Client: The site on this shikimate kinase, from unclassified Candidatus Omnitrophota, mixes greasy side chains with charged ones and exposed backbone. How does a minibinder cover the former without stranding the latter away from water?

The target: MKNIYLVGFMGTGKTTVGKLLSQSLNKRFVETDELIEKREGKKIVDIFAHYGEPYFRKVEKEVLRKVANQSDLVVSCGGGIVIDEENVRLLKTTGVMICLTADVECIYERTKKYTHRPLLNVDDPIKRIKELILKREPFYKKADYFVDTSLLSCEEVVKKIVEILKDAQIIPNSS

The starting binder: MSEENKEIIEKLKKIQDSLSSIKKELFKMAGAKGGSSDEVQQAAERLKDNPDSPEAIIFAKVNEIRGKLDELIEYLKSN

Consultant: All structures and gains or losses in binding here are computed, with no experimental check. Mutations are the binder's, and the residues they contact are the target's. Each mutant is built on and compared with the incumbent, the best design so far.

Client: Take p.Gln42Tyr/p.Arg46Asn. On helix 2, Gln42 touches Leu132 and Arg46 sits near Arg128.

Consultant: Predicted binding is stronger, making this the incumbent. Tyr42 adds Met10, Thr115 and Arg117, while Asn46 hydrogen-bonds to Arg117 and Arg128. Broader packing and relief of charge repulsion may both contribute.

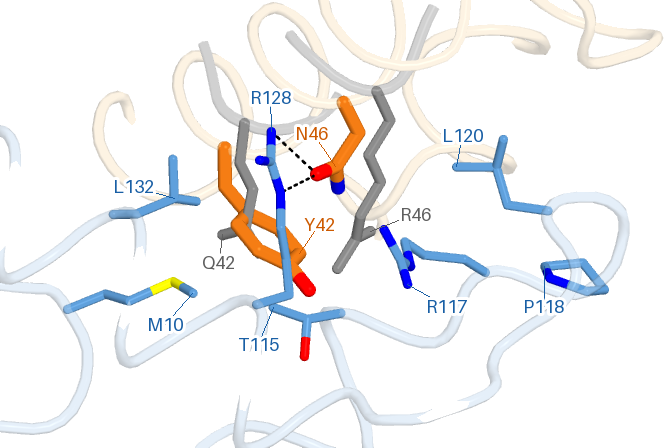
Mutations p.Gln42Tyr/p.Arg46Asn near Met10, Arg117, Arg128 and Leu132, with old side chains gray, new ones orange and target residues blue. In every panel, a dashed line is a polar contact in that particular model; the description keeps to bonds found in a majority of the models.

Client: And p.Ser20Leu/p.Gly31Gln? Ser20, on helix 1, rests against Ala49 and His50; loop residue Gly31 grazes Tyr114 through Arg117.

Consultant: It scores far below the incumbent. Gln31 packs along that stretch, but Leu20 loses Ala49. Either position may lack room.

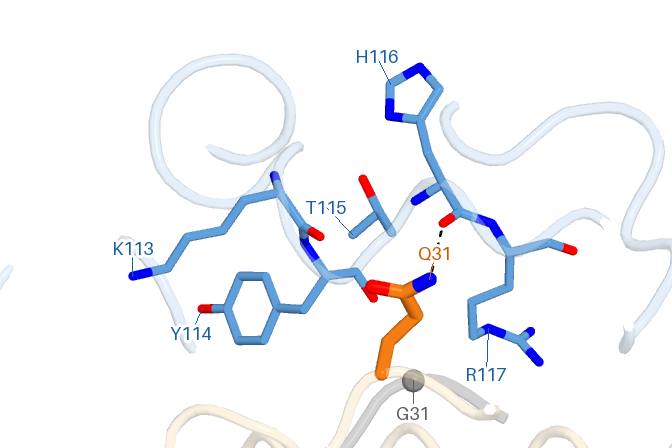
Mutation p.Gly31Gln beside target residues Tyr114 through Arg117.

Client: What about p.Phe27Leu/p.Ser37Glu? Phe27 on helix 1 covers Val45, Phe48 and Ala49. Ser37 on helix 2 hydrogen-bonds to Asp33 and touches Ile44 and Phe56.

Consultant: Predicted binding is weaker. Leu27 loses Phe48. Glu37 pairs with Arg57 but approaches Asp33 and Glu60, whose negative charges probably repel it.

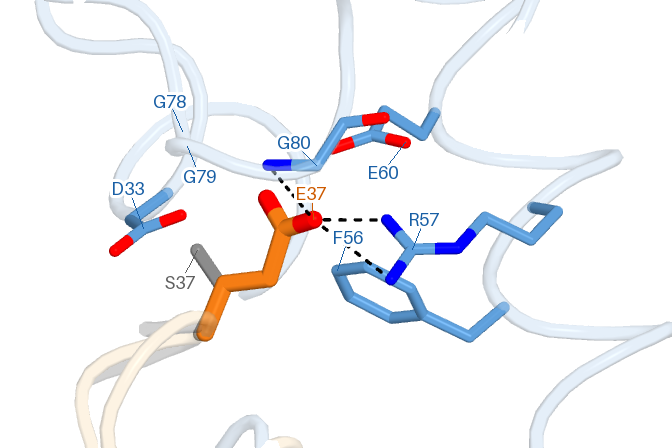
Mutation p.Ser37Glu among target Asp33, Arg57 and Glu60.

Client: In p.Phe27Trp/p.Ala32Lys/p.Glu39Trp, Phe27 changes along with Ala32, which skims Tyr114, and Glu39, which leans on it.

Consultant: Expect that to hurt badly. Trp27 adds Leu119, Lys32 brushes Arg117, and Trp39 spreads from Met10 to Leu120. The extra contacts don't explain the decline.

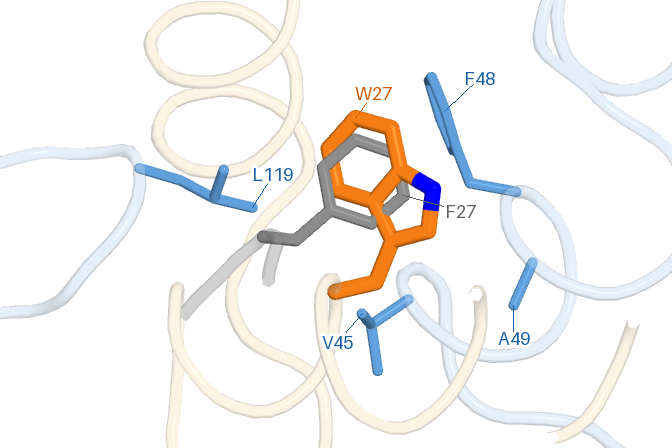
Mutation p.Phe27Trp with target Val45, Phe48, Ala49 and Leu119.

Client: How does p.Ser20Ala/p.Gln41Met fare? Ser20 meets Ala49 and His50; Gln41, on helix 2, hydrogen-bonds to Glu53 and Arg57.

Consultant: It scores above the incumbent and replaces it. Ala20 keeps both neighbors, while Met41 settles against Gly80, Ile83 and Arg136. Nonpolar packing there may be worth more than the surrendered hydrogen bonds.

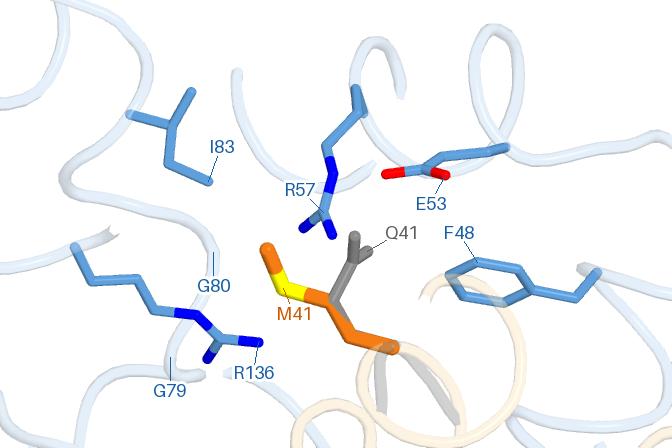
Mutation p.Gln41Met near target Arg57, Gly80, Ile83 and Arg136.

Client: Consider p.Ala20Thr/p.Lys23Tyr. Both sites touch Ala49, and Lys23 hydrogen-bonds to its backbone.

Consultant: By the model, this mutant is much less likely to bind. Thr20 retains its contacts, but Tyr23 drops the hydrogen bond and binder Phe27 leaves Ala49. Helix 1 perhaps sits less snugly.

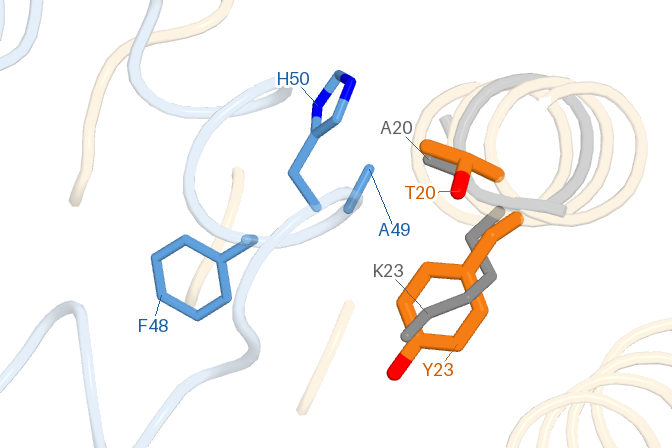
Mutations p.Ala20Thr/p.Lys23Tyr opposite target Ala49 and His50.

Client: What of p.Gly31Arg/p.Lys33Arg? Gly31 lies lightly against the target loop, and Lys33 contacts Tyr114, including a bond between backbones.

Consultant: Predicted binding weakens sharply. Arg33 finds no stable partner, and Arg31 brings positive charge beside Arg117, a plausible penalty.

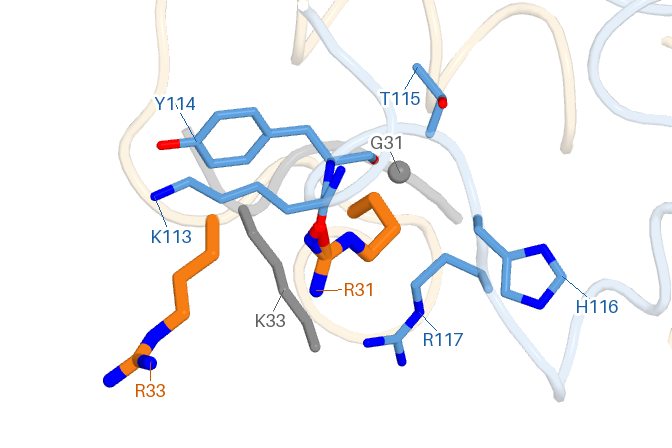
Mutations p.Gly31Arg/p.Lys33Arg beside target Tyr114 and Arg117.

Client: Take p.Ser36Asp/p.Asn46Arg/p.Arg66Tyr. Ser36 hardly reaches Asp33 and Ile44, Asn46 bonds to Arg117 and Arg128, and Arg66 on helix 3 bonds to His50's backbone.

Consultant: This scores well below the incumbent. Tyr66 preserves its bond and Arg46 pairs with Asp123, but the Arg128 bond disappears and Asp36 neighbors Asp33. That loss or the like charges could be responsible.

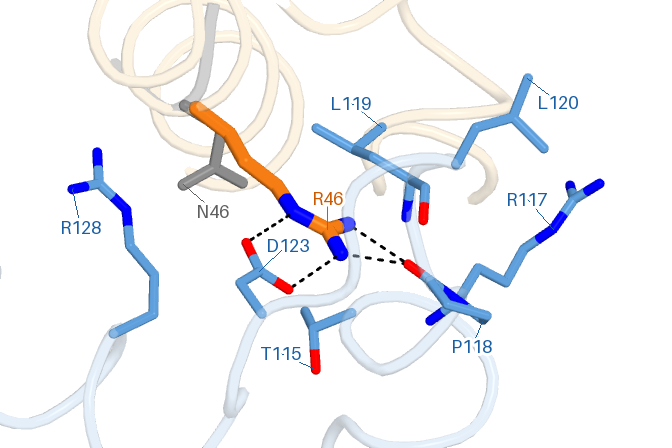
Mutation p.Asn46Arg near target Arg117, Asp123 and Arg128.

Client: And p.Phe27Leu/p.Gly35Asp? Phe27 has its three partners, while loop residue Gly35 only skirts Glu37, Ile44 and Val45.

Consultant: Predicted binding is essentially unchanged, so the incumbent stays. Leu27 holds only Val45, and Asp35 remains peripheral. Leucine seems tolerable, which casts more suspicion on the earlier binder Glu37.

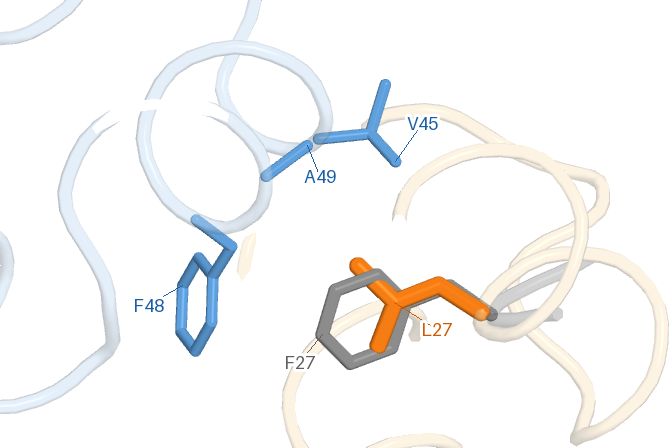
Mutation p.Phe27Leu facing target Val45, Phe48 and Ala49.

Client: How about p.Ala20Thr/p.Gly34Tyr? Ala20 abuts Ala49 and His50; Gly34 grazes Tyr114.

Consultant: The pair is expected to hurt greatly. Thr20 keeps its neighbors and Tyr34 packs against Tyr114, but binder Tyr42 and Asn46 lose Arg117. Crowding at 20 or reduced loop flexibility might be the cause.

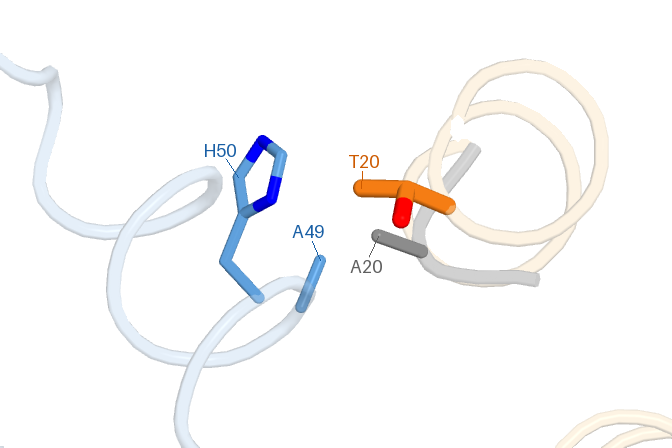
Mutation p.Ala20Thr against target Ala49 and His50.

Client: With p.Ala30Gly/p.Glu45Lys, Ala30 scarcely meets Arg117, while Glu45 on helix 2 contacts Arg128 and Leu132 and salt-bridges Arg136.

Consultant: Predicted binding is far weaker. Gly30 remains marginal; Lys45 forfeits the bridge and faces Lys135. Charge reversal is the likelier culprit, though glycine can also loosen a helix.

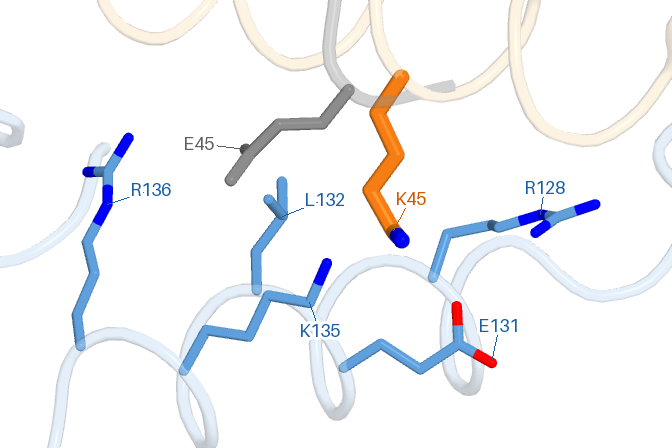
Mutation p.Glu45Lys near target Leu132, Lys135 and Arg136.

Client: What does p.Ala32Gly/p.Gly35Asp/p.Glu39Gln do? The first two sites make glancing contacts, and Glu39 rests on Tyr114.

Consultant: It scores about level and is not retained. All three new residues touch the target only faintly, suggesting that their predecessors contribute little.

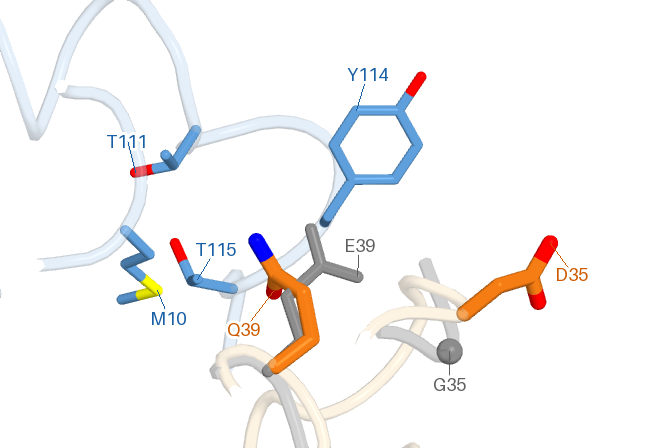
Mutations p.Glu39Gln/p.Gly35Asp, shown with target Met10, Thr111, Tyr114 and Thr115.

Client: Consider p.Met29Asp/p.Ala32Val/p.Asp38Leu. Met29 touches Leu119 and Ala32 skims Tyr114. Asp38, on helix 2, touches Met10, salt-bridges Lys14 and bonds to Gly79's backbone.

Consultant: The model makes binding less likely. Asp29 trades Leu119 for a backbone bond to Asn121, and Val32 meets Val45. Leu38 packs on Met10 and Gly79 but cannot replace the polar bonds, a probable cost.

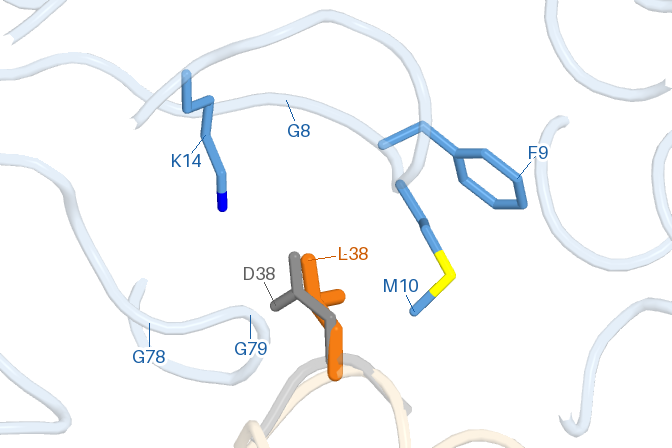
Mutation p.Asp38Leu among target Met10, Lys14 and Gly79.

Client: And p.Val40Tyr/p.Met41Asn/p.Pro54Glu? Val40 contacts Ile44, Val45 and Phe48, Met41 lies against Gly80, Ile83 and Arg136, and Pro54 brushes Leu119.

Consultant: It scores below the incumbent. Tyr40 keeps those partners, Glu54 has none, and Asn41 exchanges packing for a hydrogen bond to Arg57. That fits a nonpolar preference at 41 without isolating it.

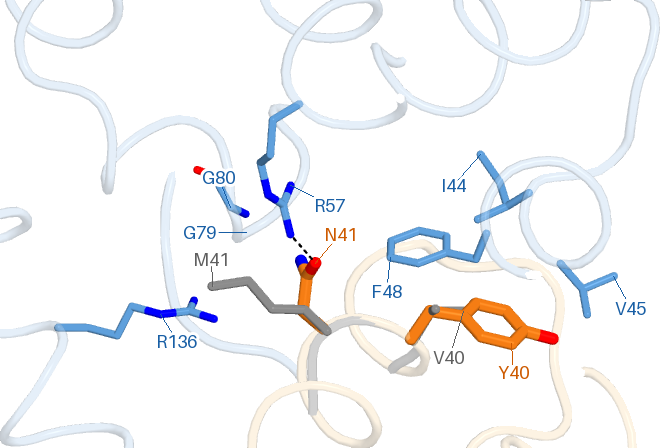
Mutations p.Met41Asn/p.Val40Tyr near target Val45, Phe48 and Arg57.

Client: What about p.Ala20Val/p.Phe27Gly, where both old residues touch Ala49?

Consultant: Predicted binding falls steeply. Val20 keeps Ala49 and His50, but Gly27 makes no lasting contact, presumably leaving Val45 and Phe48 less covered. Valine's branching may also hurt.

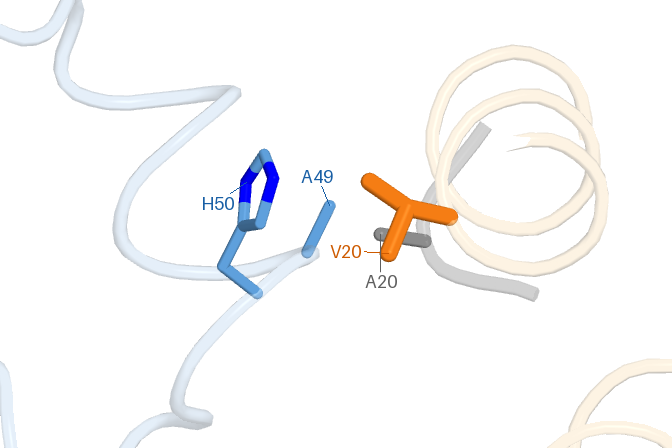
Mutation p.Ala20Val beside target Ala49 and His50.

Client: Take p.Val40Ile/p.Ala44Leu/p.Arg66Gln. Val40 meets Ile44, Val45 and Phe48, Ala44 on the same helix barely reaches Glu53, and Arg66 bonds to His50's backbone.

Consultant: Predicted binding is stronger, so all three carry forward. Ile40 retains Val45 and Phe48, Leu44 packs against Phe48 and Glu53, and Gln66 bonds to Ala49's backbone. Fuller burial of Phe48 may explain the gain.

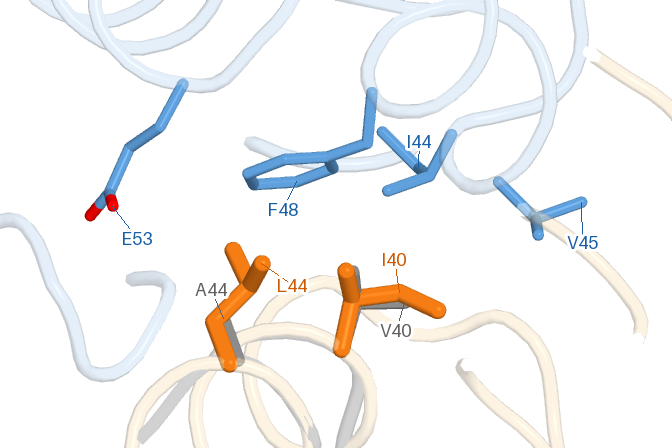
Mutations p.Val40Ile/p.Ala44Leu around target Val45, Phe48 and Glu53.

Client: Which design is best overall?

Consultant: That one, p.Ser20Ala/p.Val40Ile/p.Gln41Met/p.Gln42Tyr/p.Ala44Leu/p.Arg46Asn/p.Arg66Gln. It scores far above the start, with a confidently predicted interface.

Its sequence: MSEENKEIIEKLKKIQDSLASIKKELFKMAGAKGGSSDEIMYALENLKDNPDSPEAIIFAKVNEIQGKLDELIEYLKSN

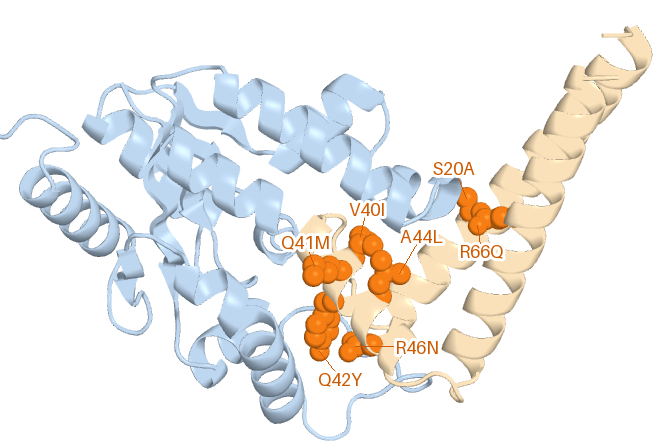
The final complex, with target pale blue, binder pale orange and side chains differing from the start as orange spheres.

Client: What does this target want from a binder?

Consultant: Mutations came in groups, so individual preferences are inferred. The predictions favor nonpolar side chains at binder positions 27, 40 and 44 over target Val45 and Phe48, methionine at 41 against Ile83, and tyrosine at 42 between Met10 and Leu132. Position 20 seems best kept small.

They also favor matched polar partners: binder Ser37 with Asp33, Asp38 with Lys14, Glu45 with Arg136, Asn46 with Arg128, and Lys23 with Ala49's backbone. They argue against acids beside target Asp33, positive charges facing its Arg117, Arg128 or Lys135, bulky replacements for binder Gly31 and Gly34, and removing the side chain at 27.